# Shaping a minibinder for a restriction endonuclease-like protein

A lone tryptophan sits in a loop at the binding site of our target, a restriction endonuclease-like protein from Pseudomonadota. The site also takes in an exposed strand and a helix rich in leucine and alanine. Facing it is a 69-residue minibinder, which meets the target with a helix and three strands.

Target sequence: MPIADAFRVATESDLAALLRRAASLSRALPSQAANDYQQAVAAELAELPAGIAGTEVERMVRQRVGQNKFRDAMLDYWGGACAVTGMAIPEVLRASHAKPWAECATDAERMDVFNGFLLSANLDALFDRFLISFDDQGVLVIAPALAGIDVQPLGISSGMKLRWVNALHQPYLAMHRGRLHVCIR

Starting binder: GPSPNQRVFMRHLREQGREAAERGKELLPYRRTYYDVALIPHPGNVVEVHVTIHRRGEPPEERSVFFRL

Predicted structure:
């Protein structure tokens, strides 16, 4: 029998934390998040009159439900804390798509926790507008458009880094990084 | 071998479990109860979290929780 990953835990508290983390991950990873989204949309649309499919009303329901479910999955995946700073105040955390919602071809992409990061509000504003990104090691990349600007008031500095980055992030990150602004308009 | 979701799941739990193990190693000589945890991938995007509960003076007890990914 192949040896699975194994470790010894001294306390019930640490065991419970591991099991809570397992439950959070099982909710967040792409297949489950997309299924939860599809079920939630179906439930809301079932309460609307026939003939709504393809309308602006359906689009608005899908986007609202989807942004909420993506946020839930990102909170689960990142442990309720900013992917860079570890700040854990939910009111100032945002789930930030790398490939924008409108550009995703499938619900799997829209709900993919690897298609972005849970970020503090200031980092989300910068990331969403392509003023920052991250390299393949998760190190902050500042857009050339900000060259010569004191960025410290924006709360960023060289050497800031994602707390982790997965190979599954890389296609989304490469796309995002390629769109960094060269000039401020 | 394990699916991409299983690999992500197990990597995060392994990392947290190793941190917990390091934090707890000074406590273990004084514990009346402690836990051995194993992560076992299964077909169908399932990972088993297998727990062996050690209680002083008792045979080990085993419990499993299965997570579908």
């Amino acid at each position: 029998m192949p040896i699975a990953d194994a470790f010894r835990v001294a306390t019930e508290s640490d065991l419970a934390a591991l099991l809570r983390r397992a439950a959070s991950l099982s909710r967040a990873l792409p297949s489950q998040a997309a299924n939860d989204y599809q079920q939630a949309v179906a439930a809301e649309l079932a309460e609307l009159p026939a003939g709504i499919a393809g309308t602006e009303v359906e689009r608005m329901v899908r986007q609202r439900v989807g942004q909420n479910k993506f946020r839930d999955a990102m909170l689960d995946y990142w442990g309720g804390a900013c992917a860079v700073t570890g700040m854990a105040i939910p009111e100032v955390l945002r789930a930030s798509h790398a490939k924008p919602w409108a550009e995703c071809a499938t619900d799997a992409e829209r709900m993919d926790v690897f298609n972005g990061f849970l970020l503090s509000a200031n980092l989300d504003a910068l990331f969403d507008r392509f003023l920052i990104s991250f390299d393949d090691q998760g190190v902050l990349v500042i857009a050339p458009a900000l060259a010569g600007i004191d960025v410290q008031p924006l709360g960023i500095s060289s050497g800031m880094k994602l707390r982790w980055v997965n190979a599954l992030h890389q296609p989304y990150l490469a796309m995002h990084r390629g769109r960094l602004h060269v000039c401020i308009r | 071998g394990p699916s991409p979701n299983q690999r992500v799941f197990m990597r995060h739990l392994r990392e947290q479990g190793r941190e917990a193990a390091e934090r707890g190693k000074e406590l273990l000589p004084y514990r009346r109860t402690y836990y051995d945890v194993a992560l076992i991938p299964h077909p169908g995007n399932v990972v088993e979290v297998h727990v062996t509960i050690h209680r002083r003076g008792e045979p080990p007890e085993e419990r499993s929780v299965f997570f579908r990914l």

Every structure here, and the effect of every swap, is computed rather than measured. Each step makes swaps in the incumbent, the best binder so far, and is compared with it.

## Step 1: Ala20 to Ser, Val49 to Glu

Is binding gained or reduced with these swaps?

Prediction: Neither; it is about unchanged, and the starting binder stays.

On the binder's helix, Ser20 rests against target Asp14 as alanine did. On its second strand, Glu49 keeps valine's contact with target Leu19, perhaps because the carbon stem of glutamate can stand in for a small hydrophobic group.

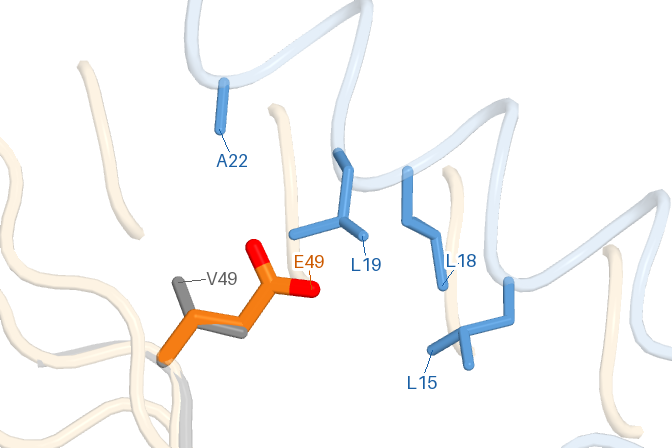
Val49 to Glu near target Leu15, Leu18, Leu19 and Ala22, with the old side chain gray, the new one orange and target residues blue. Each close-up shows one of several predicted models, with close polar atoms joined by dashes; the text counts only contacts that most of the models share.

## Step 2: Val8 to Ile, Gly17 to Leu

Before these go on the order sheet, do they hurt binding?

Prediction: No, they are essentially neutral. The incumbent stays.

Both lie on the binder's helix. Ile8 keeps target Phe114 but loses Leu29, while Leu17 reaches target Phe7 and Leu18, which glycine only grazed. Binder Arg14 and Leu39 lose their salt bridge and backbone hydrogen bond to target Asp5, so gains and losses may cancel.

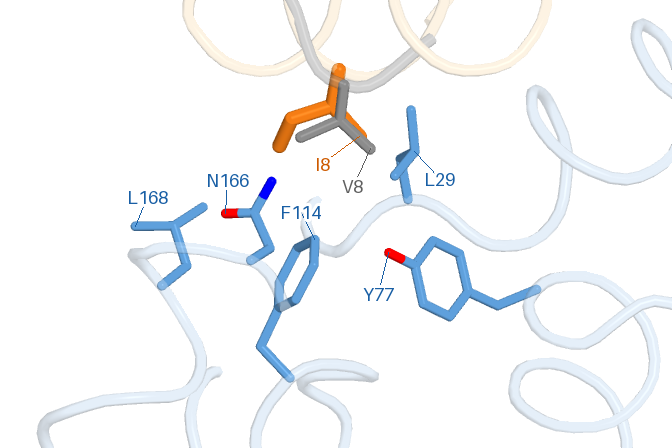
Val8 to Ile, with target Leu29, Tyr77, Phe114 and Asn166.

## Step 3: Val8 to Gln, Tyr34 to Leu

Is this pair an upgrade over the incumbent?

Prediction: No, it is a downgrade, and is dropped.

Gln8 trades target Leu29 for a hydrogen bond to Asn166, staying against Phe114. Leu34, on the binder's first strand, keeps target Arg8 and adds Ala10. A polar amide may suit the spot beside Phe114 less than valine or isoleucine does, though either swap could be responsible.

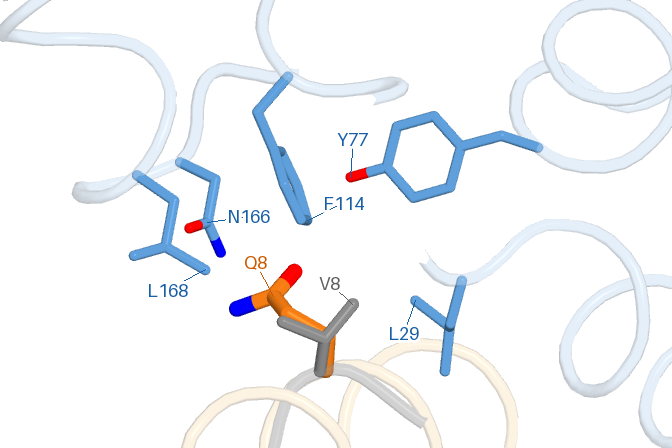
Val8 to Gln, with target Leu29, Phe114 and Asn166.

## Step 4: Phe9 to Glu, Gly24 to Val

What impact do these swaps have on binding strength?

Prediction: It falls sharply. The incumbent stays.

Binder Phe9 lies against Ala22 and Leu25 of the target helix. Glu9 leaves them and hydrogen-bonds to target Tyr77 and Asn166, while binder Asn5 and Val8 lose their packing. Val24, like the glycine, hardly meets the target. The likelier cause is that a charge on this hydrophobic face displaces the start of the binder's helix.

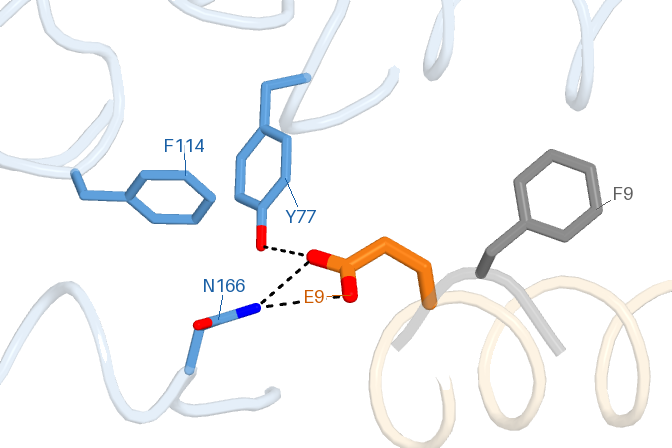
Phe9 to Glu, with the old binder laid onto the new pose and target Tyr77, Phe114 and Asn166 drawn.

## Step 5: Phe9 to Met, His54 to Phe

Do these swaps reduce affinity for the target?

Prediction: No, affinity seems steady. The incumbent stays.

Met9 retains target Ala22 and Leu25 and also reaches Ser26, suggesting that hydrophobic bulk matters here more than an aromatic ring. Position 54, on the binder's second strand, only brushes target Arg8 with either side chain.

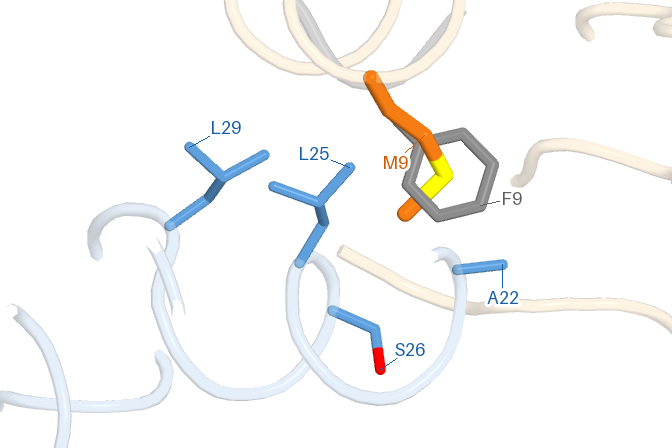
Phe9 to Met, with target Ala22, Leu25, Ser26 and Leu29.

## Step 6: Asn5 to Gln, Leu27 to Met

Can you order this pair without worrying about losing binding?

Prediction: Yes, binding should hold steady, though the incumbent is not replaced.

At the start of the binder's helix, Gln5 only skims target Leu29, where asparagine made firm contact, and binder Val8 loses Leu29 too. At the far end, Met27 settles against target Ala10, possibly offsetting those losses.

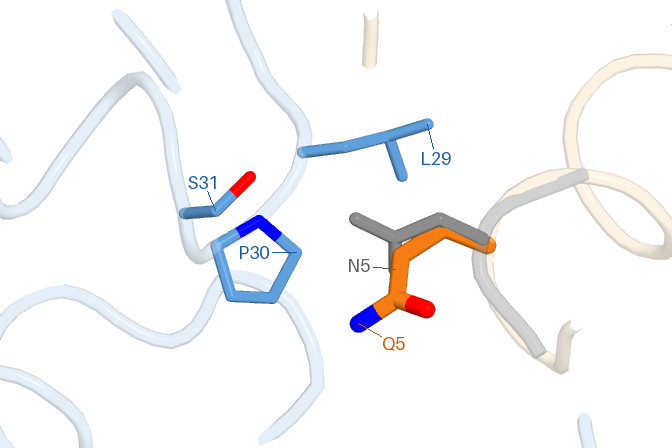
Asn5 to Gln, with target Leu29, Pro30 and Ser31.

## Step 7: Gln16 to Leu, Leu28 to Phe

Is binding gained or reduced here?

Prediction: Gained. Both swaps enter the new incumbent.

Leu16, midway along the binder's helix, gives up glutamine's hydrogen bond to the backbone of target Ala17 but stays against Leu18 and Arg21. Leucine plausibly matches that neighbouring leucine and the arginine's carbon stem better. Phe28, at the helix's end, keeps target Arg8 and Ala10 and adds Val9, covering more of the strand. The gain cannot be assigned to either swap alone.

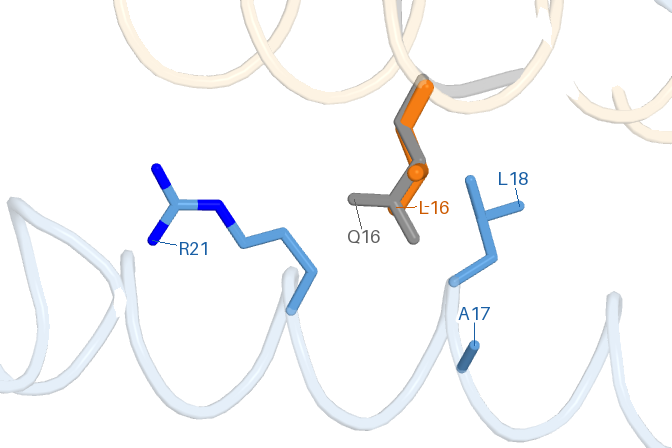
Gln16 to Leu, with target Ala17, Leu18 and Arg21.

## Step 8: Asn5 to Tyr, Ala21 to Trp

Would putting these on the order sheet hurt binding?

Prediction: No, the effect is essentially neutral. The incumbent stays.

Tyr5 keeps target Leu29 and extends to Phe114 and Leu168. Trp21, on the binder's helix, covers target Arg8 and Ala10, but binder Phe28 loses Val9 and Ala10. The two large rings at 21 and 28 may be competing for one surface.

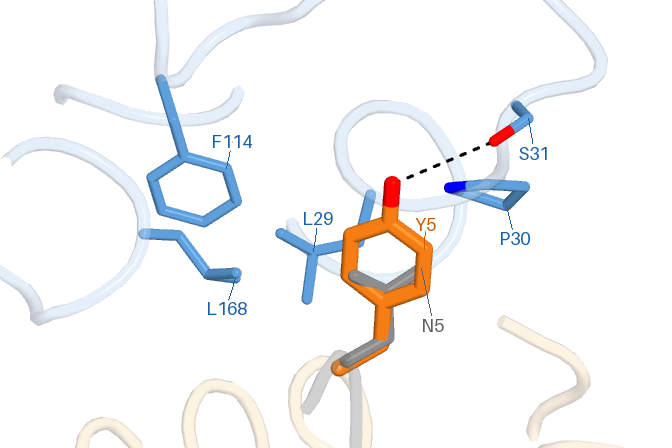
Asn5 to Tyr, with target Leu29, Phe114 and Leu168.

## Step 9: Phe9 to Tyr, Val65 to Ala

Do these swaps upgrade the incumbent?

Prediction: No, they downgrade it, and neither is kept.

Tyr9 retains target Ala22 and Leu25, adds Ser26 and Leu29, and hydrogen-bonds to the Ala22 backbone. On the binder's third strand, Ala65 loses valine's faint touch on target Leu19. The contacts do not readily explain the decline; burying a hydroxyl may be costly, or the alanine may support the strand less well.

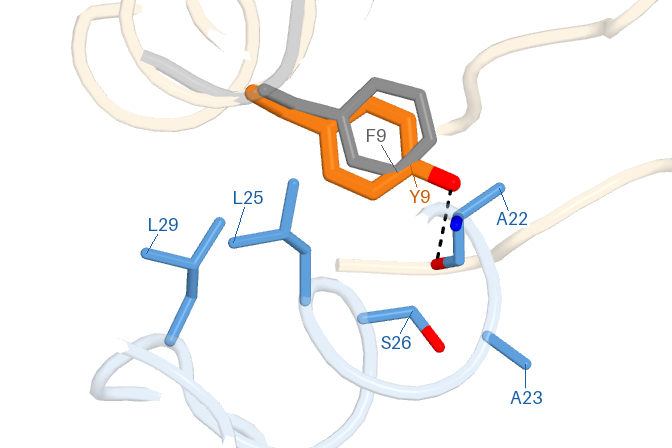
Phe9 to Tyr, with target Ala22, Leu25, Ser26 and Leu29.

## Step 10: Asn5 to Tyr, Arg68 to Glu

How does this pair affect binding strength?

Prediction: It is about unaffected. The incumbent stays.

Tyr5 again reaches target Phe114 and Leu168, now with Pro30 in place of Leu29. Position 68, on the binder's third strand, only grazes target Ser26 with either charge. Tyrosine at 5 has now added hydrophobic contact in two pairings without a net benefit.

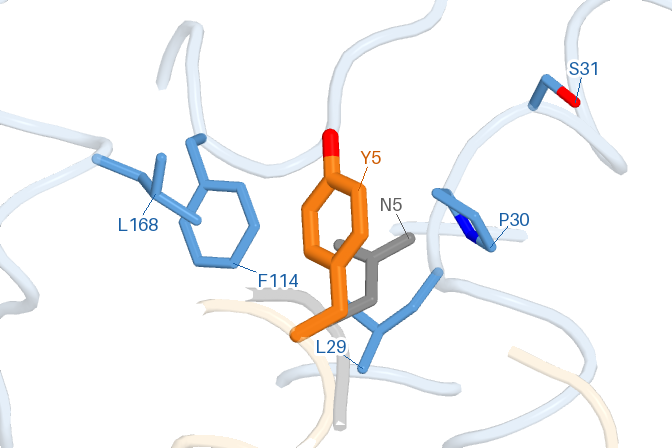
Asn5 to Tyr, with target Pro30, Phe114 and Leu168.

## Step 11: Val49 to Leu, Phe67 to Gln

Does this combination reduce affinity?

Prediction: Yes, affinity seems to decrease. The incumbent stays.

Leu49 shifts from target Leu19 to Ala22. On the binder's third strand, Phe67 spans target Ala22, Ala23 and Ser26; Gln67 loses Ala23 and hydrogen-bonds to Ser26. Small side chains leave a flat patch that a ring probably covers better than an amide, although the shift at 49 may also contribute.

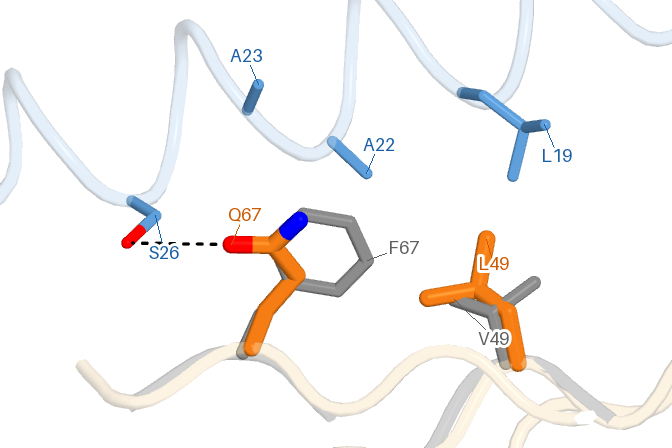
Phe67 to Gln and Val49 to Leu, with target Leu19, Ala22, Ala23 and Ser26.

## Step 12: Val49 to Gly, Leu69 to Asn

Can you order these without risking binding?

Prediction: No, binding likely drops. The incumbent stays.

Gly49 has no side chain to reach target Leu19, and glycine tends to destabilize strands. At the binder's tail, Asn69 keeps target Leu29 and the backbone hydrogen bond to Ser31 but loses leucine's contact with Ser26. Both swaps remove nonpolar surface from against the target helix, so either could account for the drop.

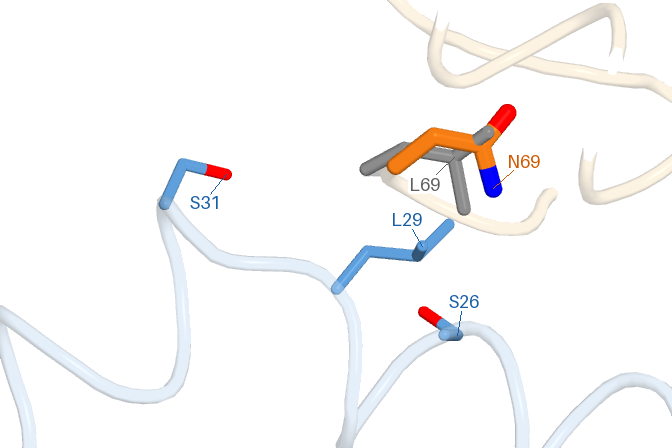
Leu69 to Asn, with target Ser26, Leu29 and Ser31.

## Step 13: Phe9 to Ser, Ala21 to Trp

Do these swaps gain binding or reduce it?

Prediction: They reduce it, and are dropped.

Ser9 loses target Ala22 and only skims Leu25 and Leu29, while Trp21 leans on target Arg8. Since Trp21 was tolerated in step 8, the small, polar serine is the likelier cause, leaving phenylalanine's space unfilled.

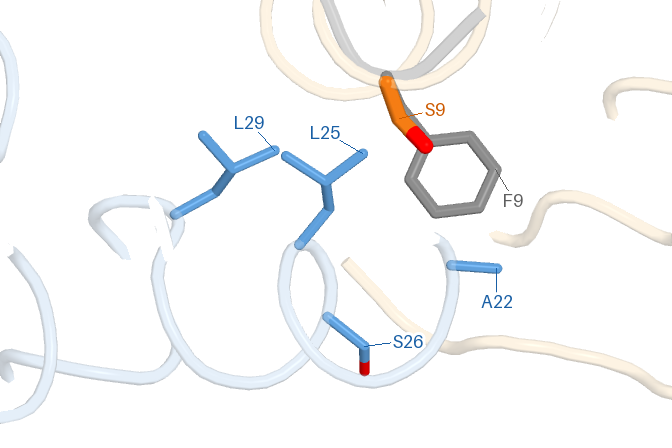
Phe9 to Ser, with target Ala22, Leu25, Ser26 and Leu29.

## Step 14: Asn5 to Glu, Glu15 to Arg

Before you order this pair, does it hurt binding?

Prediction: No, it helps. Both swaps join the incumbent.

Glu5 keeps target Leu29, adds Pro30, and hydrogen-bonds to both the backbone and side chain of Ser31. Binder Leu69 moves its backbone hydrogen bond from target Ser31 to Gln32. Arg15, on the binder's helix, lightly touches target Trp164, where glutamate had no lasting contact. A carboxylate's reach and ability to accept hydrogen bonds offer a plausible explanation, but Arg15 may share the credit.

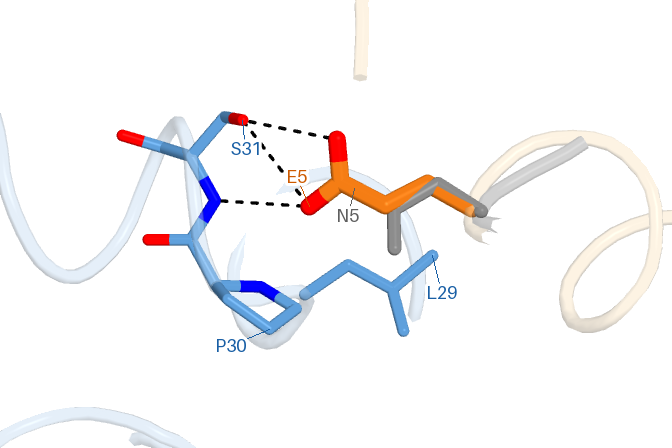
Asn5 to Glu, with target Leu29, Pro30 and Ser31.

## Step 15: Val8 to Ala, Arg68 to Pro

Is this variant an upgrade?

Prediction: No, it is a downgrade. The incumbent stays.

Ala8 loses target Leu29 and scarcely reaches Phe114, and binder Glu5 also slips off Leu29. Pro68 gains a backbone hydrogen bond to target Ser26. Alanine is probably too small for this hydrophobic spot, though proline may also strain the binder's strand.

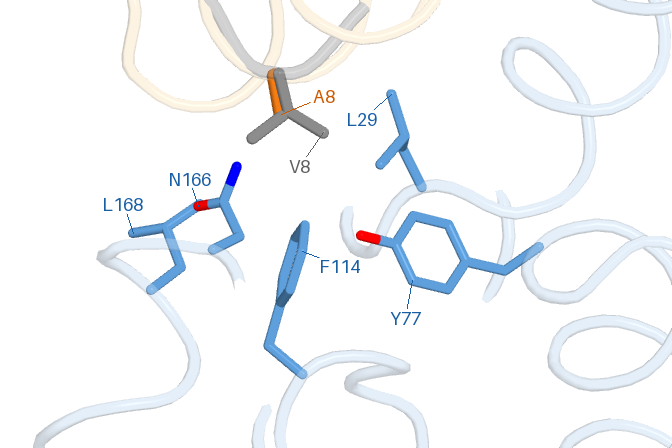
Val8 to Ala, with target Leu29, Phe114 and Asn166.

## Step 16: Arg11 to Gln, Tyr34 to Arg

What do these swaps do to binding strength?

Prediction: They leave it about the same. The incumbent stays.

Position 11, on the binder's helix, only brushes target Asn166 either way. Arg34 lies against target Arg8 as tyrosine did, despite bringing like charges close. Flexible, exposed side chains may accommodate that repulsion.

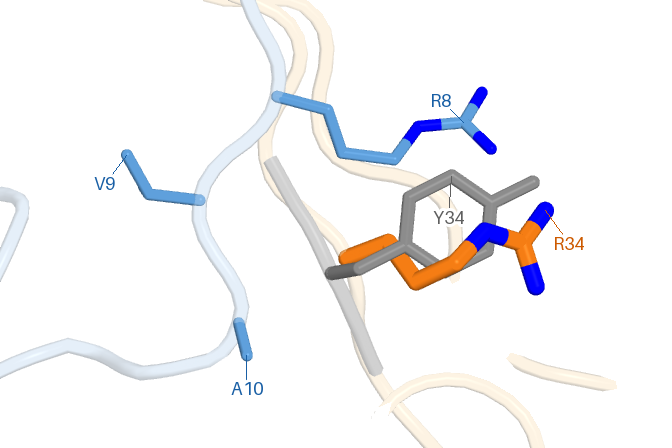
Tyr34 to Arg, with target Arg8, Val9 and Ala10.

## Step 17: Tyr34 to Val, Tyr35 to Phe

Do these neighbouring swaps reduce affinity?

Prediction: No, it seems steady. The incumbent stays.

Val34 still meets target Arg8. Phe35 preserves the backbone hydrogen bond with target Val9 and the packing against Val9, Thr11, Glu12 and Leu15, so tyrosine's hydroxyl appears dispensable.

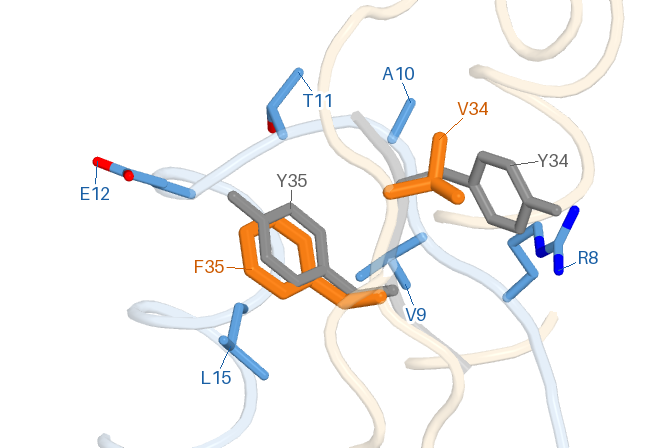
Tyr35 to Phe and Tyr34 to Val, with target Arg8, Val9, Thr11, Glu12 and Leu15.

## The final design

The best design is the incumbent from step 14, carrying Asn5 to Glu, Glu15 to Arg, Gln16 to Leu and Leu28 to Phe. It is predicted to bind far better than the start, with a confidently modelled interface.

Final binder: GPSPEQRVFMRHLRRLGREAAERGKELFPYRRTYYDVALIPHPGNVVEVHVTIHRRGEPPEERSVFFRL

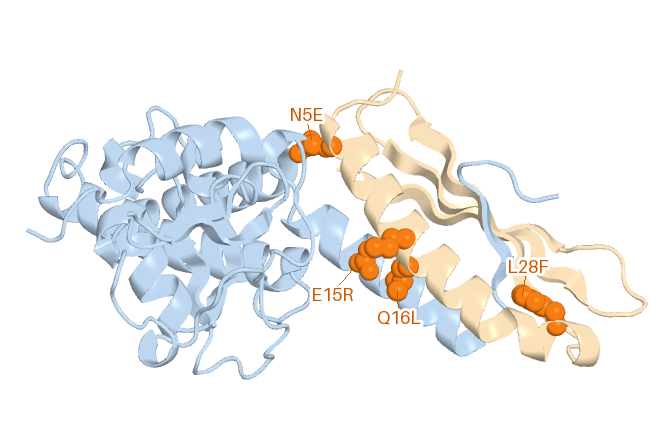
The final complex, with the target pale blue, the binder pale orange and side chains that differ from the start as orange spheres.

## What this target wants

The predictions favor hydrophobic cover along the target helix: phenylalanine or methionine at binder position 9 against target Ala22 and Leu25, with binder Phe67 and Leu69 nearby. Binder position 8 suits valine or isoleucine against target Phe114. The favored additions come in pairs: binder Leu16 by target Leu18 with Phe28 over the target strand, and binder Glu5 at target Ser31 with Arg15 near target Trp164.

The final model also rests on features whose importance no step isolates. Binder residues 35, 37 and 39 pair backbone to backbone with target Val9, Phe7 and Asp5. Binder Arg14, Arg23 and Asp36 form salt bridges with target Asp5, Asp14 and Arg8, and binder His12 sits against target Tyr77 and Trp164. Binder position 34 appears permissive, and 35 takes either tyrosine or phenylalanine.

With the caution that every swap had a partner, the predictions argue against glutamate above all at binder position 9, and also serine or tyrosine there. They likewise disfavor glutamine or alanine at 8, and the pairs Leu49 with Gln67 and Gly49 with Asn69. On this target's hydrophobic patches, designs that gain a hydrogen bond by giving up nonpolar packing tend to fare worse.